Client: The target is a lipid-binding hydrolase from Marinilabiliales, possibly just one domain: MKLKYIILLVFSMGLFASCDPNDTMDTPKTEFTGPGQFLQGEWFVTYTDANTGAVKATHSKISTFNTASNDKNMMWVDDDKNYWGLKSVVNCDPETNTFSGEDVDELYFGIKVNIKNGKVLPGAGTTAAGNVTDSIYMEIDYFDVKSDGTIQETNRIAAGVRRTGFLEDE

The starting minibinder is: SRKMLPMVIDRQEAIKDNREIELRIIERDGELFLRVDVDGDEDEVPFRRYEEGDRTLYSARKGDIPVVLVQNDDGSFSVEELDV

Co-folded model of the target and the binder:
Amino acid sequence: MKLKYIILLVFSMGLFASCDPNDTMDTPKTEFTGPGQFLQGEWFVTYTDANTGAVKATHSKISTFNTASNDKNMMWVDDDKNYWGLKSVVNCDPETNTFSGEDVDELYFGIKVNIKNGKVLPGAGTTAAGNVTDSIYMEIDYFDVKSDGTIQETNRIAAGVRRTGFLEDE
Amino acid sequence: SRKMLPMVIDRQEAIKDNREIELRIIERDGELFLRVDVDGDEDEVPFRRYEEGDRTLYSARKGDIPVVLVQNDDGSFSVEELDV
Repeated sequence: MKLKYIILLVFSMGLFASCDPNDTMDTPKTEFTGPGQFLQGEWFVTYTDANTGAVKATHSKISTFNTASNDKNMMWVDDDKNYWGLKSVVNCDPETNTFSGEDVDELYFGIKVNIKNGKVLPGAGTTAAGNVTDSIYMEIDYFDVKSDGTIQETNRIAAGVRRTGFLEDE
Repeated sequence: SRKMLPMVIDRQEAIKDNREIELRIIERDGELFLRVDVDGDEDEVPFRRYEEGDRTLYSARKGDIPVVLVQNDDGSFSVEELDV
């Protein structure tokens, strides 16, 4: 009897490790190919003043990625604090490769932001080294609350190209 | 030959059981890795490749977070399981 339990335990441990958690969990689906996958990735952008065109930062990495719900019409936009700190959920449309959010929460500093006219254009970007990749564009309005309670609005354009992973493009 | 840096091929972030979980699937030198950050505690484990019938799959697990990928005929990946 004890030997049968030991054998069953070994088989159960093997089966358990490969099967049980998989069968009971909601699994997000991500397609690595197809139209909906252009919106997500890592990007290098240039920030400019939206009113004057002045360059504020170059070669600044940002990320777009899935939320926990795996909703194809939602994604994170995250600057990883490589600029002013932007981490917000936006609405997106993988059929048109567009994204936006009006008066959304920003999680690094707890402000409100707009992300407007967001878009990805497949094949429309070129790196400084001459590699063809996708382009990204968005307009960002930051609404900082000052210590006296007033709002300071700052407007930026972030535009650039998808990270290729080639060393010459880093 | 051209040098390639690690590429994030999928990423997800969630809050589960009052923990902030960030998950990345990373391709590095032709191998796949699962990177998980839980409340700032980052760890990385390799995917294990295996066959199931005609399908080539990759599996990794960190704690209670399983990930299973299937490799498509064109070499791309589809997520069979990813739950945070």

Where do they meet?

Consultant: Every structure and outcome here is predicted, and none rests on measurement. The binder's opening loop lies along target residues R163 to E170. Its first strand pairs backbone to backbone with target N66 and A68, while binder R11 and E13 form salt bridges with target D78 and K87, respectively. Binder I9, L69 and F77 gather around target F32. Each step is judged against the baseline, the best design so far.

Client: True or false: S76T weakens predicted binding.

Consultant: False; predicted binding barely shifts, so the baseline stays. On strand 8, serine only grazes target F32 and T33, and threonine finds no lasting contact in a shifted pose.

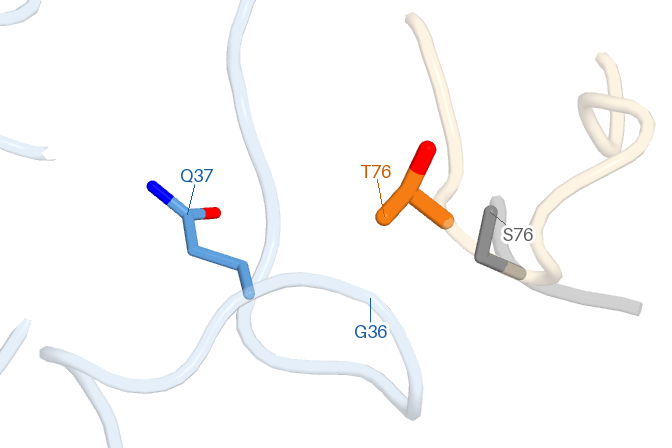
S76T near target G36 and Q37, with the old side chain gray, the new one orange and target residues blue. In every panel, a dashed line is a polar contact in that particular model; only those that persist from model to model count as bonds in the text.

Client: Should M7N, D74N and S78Y go into the affinity-maturation round?

Consultant: No; they are predicted to undermine binding. Binder M7, on strand 1, rests against target R163, T164 and G165, while loop residue D74 and strand residue S78 have no steady partner. Shorter, polar asparagine may forfeit methionine's packing, but the variant cannot be placed reliably and no mutation is isolated.

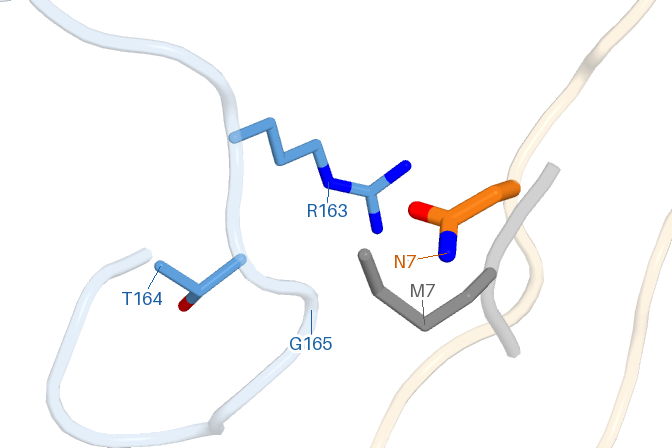
M7N beside target R163, T164 and G165.

Client: Do M4R and Q12W do anything to binding at all?

Consultant: Yes, they strengthen predicted binding and join the baseline. In the opening loop, arginine keeps methionine's packing against target G165 and F166. On strand 1, tryptophan settles against target N66, which glutamine only brushes. The pose shifts, bringing binder I15 onto target W76 and binder L32 into a backbone hydrogen bond with target P28, while contacts with target L167 go. The broad ring may help, but either mutation could be responsible.

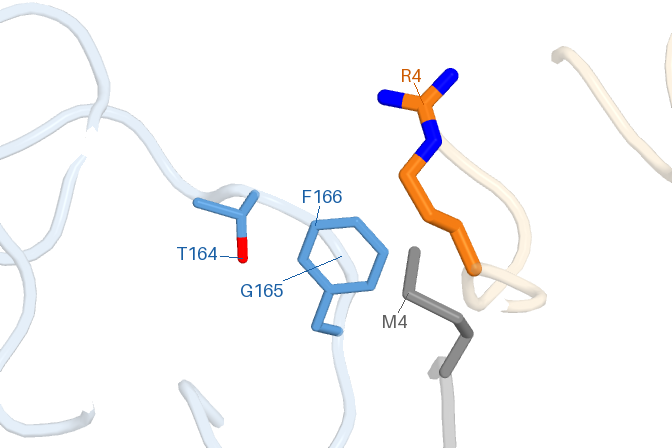
M4R beside target T164, G165 and F166.

Client: Give me a call on E27R with Q71L: keep, cut, or indifferent?

Consultant: Indifferent; modelled binding is flat, and neither is adopted. Binder position 27, on strand 2, goes from skimming target T30 to skimming K29, and position 71, on strand 7, stays unengaged. Binder E31 and L32 lose contacts with target P28 to T30 at no evident cost.

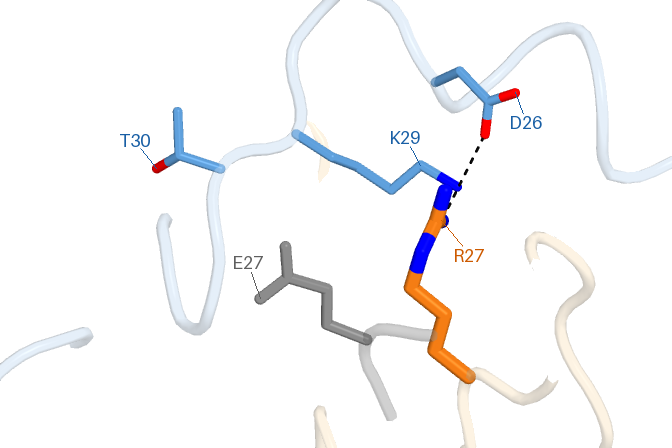
E27R near target D26, K29 and T30.

Client: True or false: W12M with G30P weakens predicted binding.

Consultant: True, it is predicted to weaken, so both are dropped. Methionine merely brushes target N66, where tryptophan packs, and binder E13 loses its backbone pairing with N66, although binder D10 gains a hydrogen bond there. Binder loop position 30 grazes target K29 and T30 either way. Losing the ring or stiffening the loop could explain the decline.

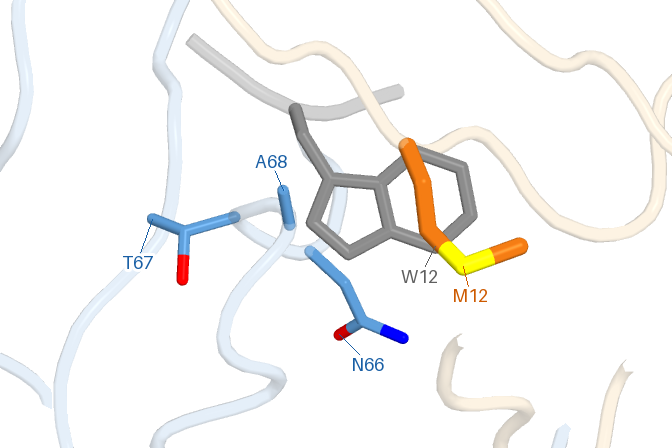
W12M beside target N66, T67 and A68.

Client: Should A14G go into the maturation round?

Consultant: Yes; it boosts predicted binding and enters the baseline. Either residue at this strand 1 position hardly reaches target A68. As the pose adjusts, binder L5 regains target L167, while binder R11 loses its salt bridge to target D78 and binder V8 and I15 lose packing. Glycine's flexibility may let the strand settle, but the contacts offer no clear explanation.

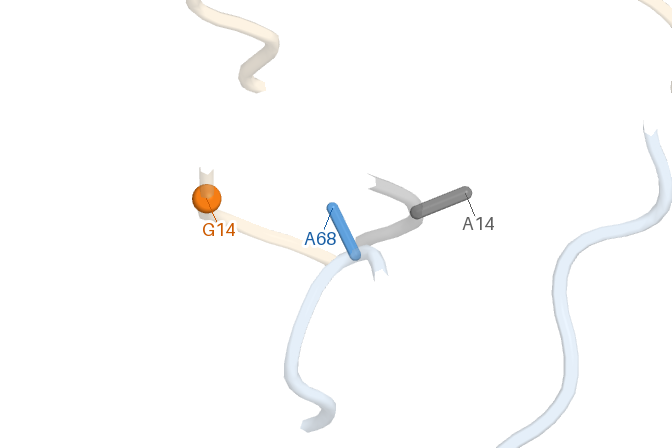
A14G beside target A68.

Client: Do R2H and D17I do anything to binding?

Consultant: Yes, they greatly weaken it in the prediction and are discarded. Binder R2 lies against target F166 and forms a salt bridge with E168, whereas binder loop residue D17 has no stable contact. The variant has no dependable pose. Shorter, mostly neutral histidine would probably lose that bridge, though D17I may also hurt.

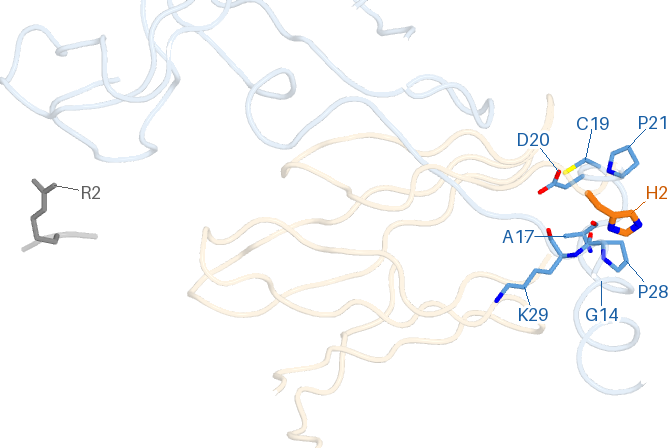
R2H overlaid on the baseline pose, with target G14, A17, C19, D20, P21, P28 and K29.

Client: Your call on F47K: keep, cut, or indifferent?

Consultant: Indifferent; computed binding is flat, so F47 stays. This loop phenylalanine has no steady partner, while lysine hydrogen-bonds to target N22 and D23 and leans on M25. The cost of taking polar groups out of water may offset those additions.

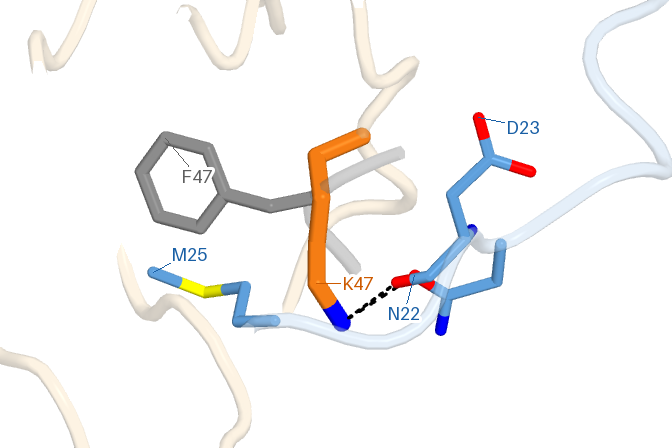
F47K beside target N22, D23 and M25.

Client: True or false: W12L, E13M and D83E together weaken predicted binding.

Consultant: True, the predicted loss is large, and the baseline stands. Leucine still meets target N66, and binder position 83, on strand 8, remains unengaged. Methionine at binder position 13 lies against target F65, W76 and K87, but loses glutamate's salt bridge to K87 and backbone hydrogen bonds to N66 and W76. The missing charge is a plausible cause, not isolated here.

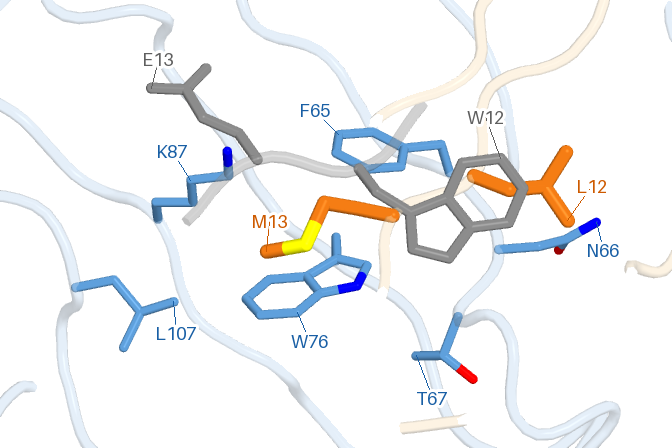
E13M and W12L with target F65, N66, T67, W76, K87 and L107.

Client: Should P6Y, D17V and D83L go into the round?

Consultant: No; they are expected to undermine binding severely. Binder P6, in the opening loop, only grazes target R163, and neither aspartate holds the target. With no trustworthy pose for the variant, contacts cannot explain this. Proline may shape the loop, or the binder may tolerate the added hydrophobic residues poorly.

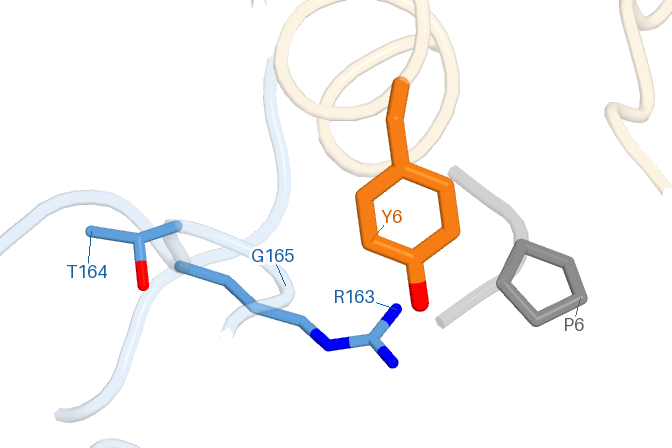
P6Y overlaid on the baseline pose, with target R163, T164 and G165.

Client: Do R11T and I15Y affect binding at all?

Consultant: Yes, predicted binding falls sharply, so neither is kept. On strand 1, R11 rests on target F65 and hydrogen-bonds through its backbone to N66, while I15 just skims target A68. The variant's placement is uncertain. Threonine may be too short to cover F65, or tyrosine too bulky for its position.

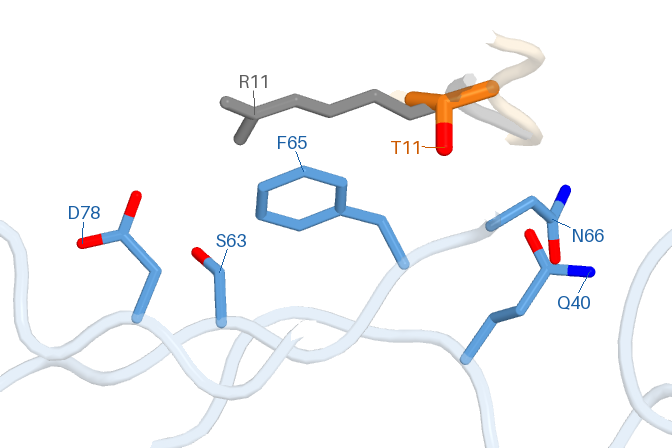
R11T overlaid on the baseline pose, with target Q40, S63, F65, N66 and D78.

Client: Give me a call on E27R, S76T and F77Y: keep, cut, or indifferent?

Consultant: Keep; predicted binding improves, making this the baseline. The binder takes a different pose. Its position 27, previously unengaged, forms a salt bridge with target E31. Threonine also packs against that glutamate, whereas serine only brushes target Q37. Tyrosine lightly touches target N22 and E31 to G34, while the baseline's phenylalanine has no steady contact. Arginine suits the acidic partner, but E27R and S76T bring no gain in earlier steps, so the benefit may depend on the combination or the changed baseline.

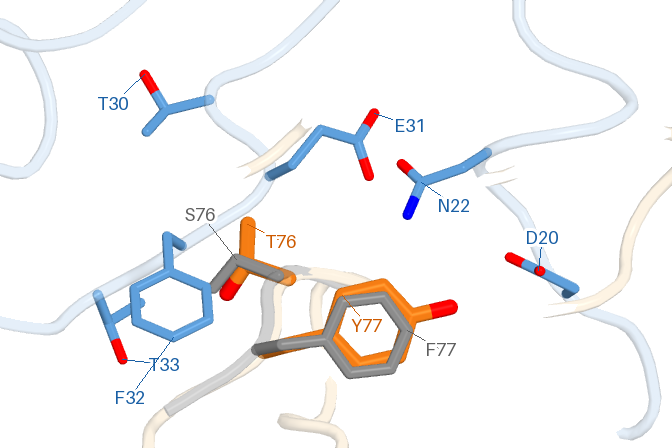
F77Y and S76T with target D20, N22, T30, E31, F32 and T33.

Client: True or false: E13M alone weakens predicted binding.

Consultant: True, modelled binding weakens, so glutamate stays. Methionine preserves the backbone pairing with target N66 and A68 and rests on W76, but gives up the K87 salt bridge and F65 packing. Binder W12 also slips off target N70. This isolates the mutation and suggests that hydrophobic contact cannot replace a negative charge facing target K87.

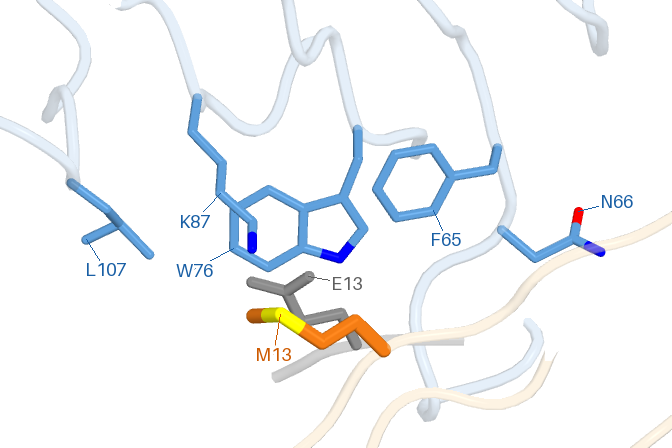
E13M with target F65, N66, W76, K87 and L107.

Client: Should F47K, K62Y and S78R go into the round?

Consultant: No; they badly undermine predicted binding. None of the original residues holds the target. Lysine at 47 finds no partner this time, nor does tyrosine on strand 6, and arginine on strand 8 only grazes target N70. Binder W12 loses its packing on N70, while binder V79 gains a backbone hydrogen bond there. These modest changes do not explain so large a drop.

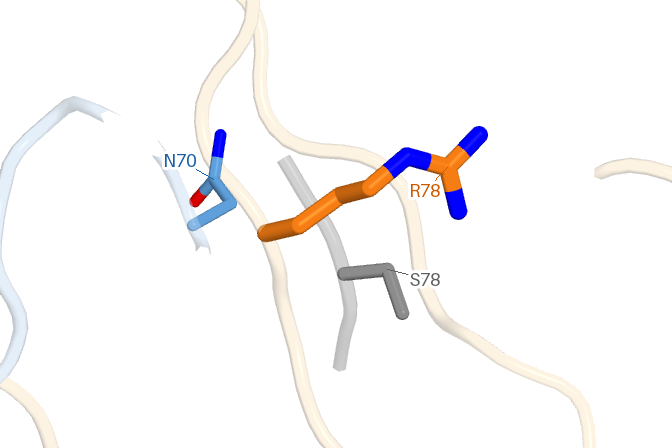
S78R near target N70.

Client: Do R11S, E13S and V79Y do anything to binding?

Consultant: Yes, computed binding is far weaker, and they are left out. The serines preserve the strand's backbone hydrogen bonds, but binder position 11 loses its packing on target F65, and position 13 its salt bridge with target K87. On strand 8, tyrosine reaches target A68 and N70, unlike valine, while binder W12 loses its packing on N70. Backbone pairing seems insufficient without the long side chains, though tyrosine may share the blame.

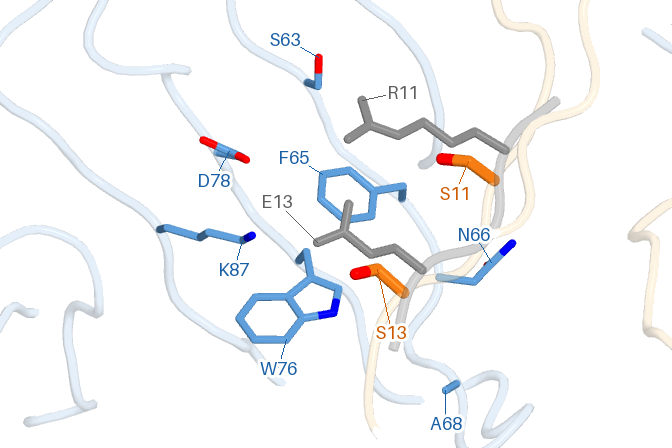
E13S and R11S with target S63, F65, N66, A68, W76, D78 and K87.

Client: Keep, cut, or indifferent on E13M with E20L?

Consultant: Cut; predicted binding worsens greatly. In a different pose, methionine lies against target F65, W76 and K87, again without the salt bridge. On strand 2, position 20 goes from no steady contact to brushing target K87 and L107. The drop exceeds that for E13M alone, perhaps because another negative charge near K87 disappears.

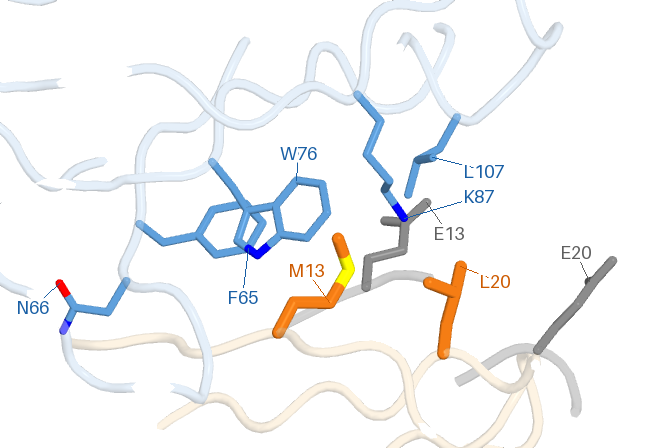
E13M and E20L with target F65, N66, W76, K87 and L107.

Client: True or false: R4K with Y77M weakens predicted binding.

Consultant: False; it hardly moves in the prediction, and the baseline is unchanged. Lysine keeps arginine's packing on target F166, loses that on P28 and G165, and hydrogen-bonds to the T164 backbone, but sits near the like charge of target K29. These effects may cancel. Methionine, like tyrosine, only skims target F32 to G34.

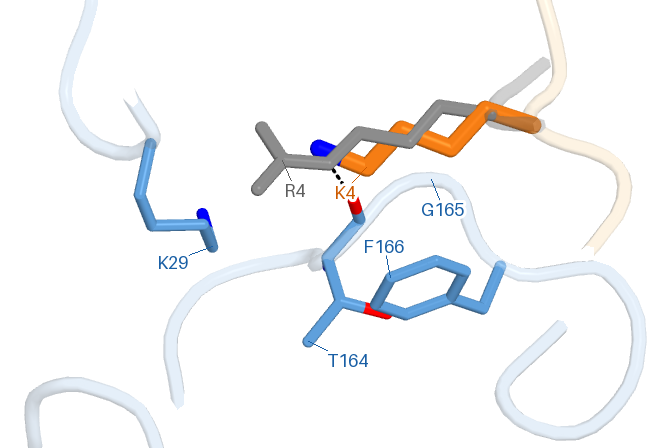
R4K with target K29, T164, G165 and F166.

Client: Should E22D go into the round?

Consultant: Optional; predicted binding seems unaffected, and it is not carried forward. Neither acid at this strand 2 position engages the target. Binder S1 and R2 pick up contacts with target T24 and D26, respectively, without evident benefit.

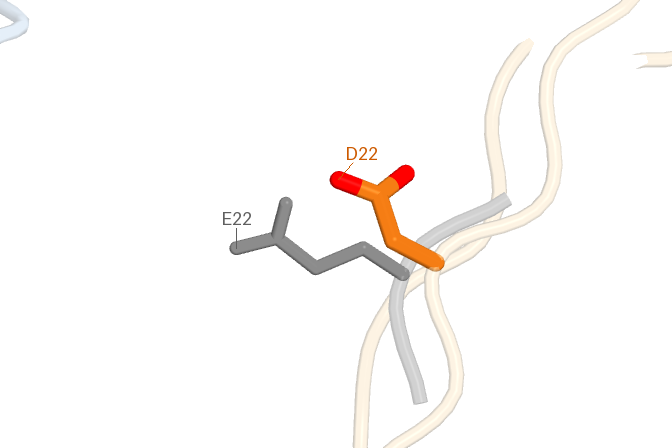
E22D, with no target residue close enough to draw.

Client: Which design comes out best overall?

Consultant: The one carrying M4R, Q12W, A14G, E27R, S76T and F77Y, which is predicted to bind far better than the start, with a confidently modelled interface: SRKRLPMVIDRWEGIKDNREIELRIIRRDGELFLRVDVDGDEDEVPFRRYEEGDRTLYSARKGDIPVVLVQNDDGTYSVEELDV

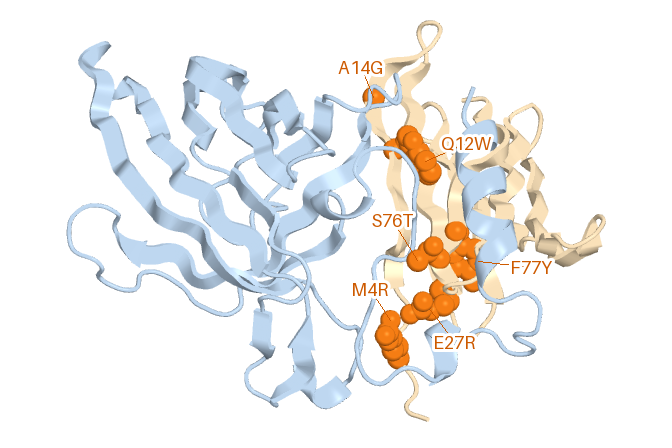
The final complex, with the target pale blue, the binder pale orange and side chains that differ from the start as orange spheres.

Client: What does this target want from a binder?

Consultant: The predictions favor a first strand that pairs with the backbone of target N66 and A68. The clearest side-chain preference is glutamate at binder position 13, facing target K87. Glycine at 14 also helps as a single mutation, for uncertain reasons. Combined mutations suggest a long arginine at 11 over target F65 and a broad tryptophan at 12 against target N66 and N70.

Near the binder's start, they favor R2 pairing with target E168, a long side chain at 4 against target F166, and L5 and M7 lying along target R163 to G165, though these contributions are not separated. Binder R27 and T76, introduced with Y77, add charge pairing and packing at target E31.

The predictions argue against removing the charge at binder position 13, especially together with that at 20, and, less directly, against shortening binder R2, M7 or R11 or replacing P6. Extra contacts alone are a poor guide, since variants can gain them while predicted binding stays flat or falls.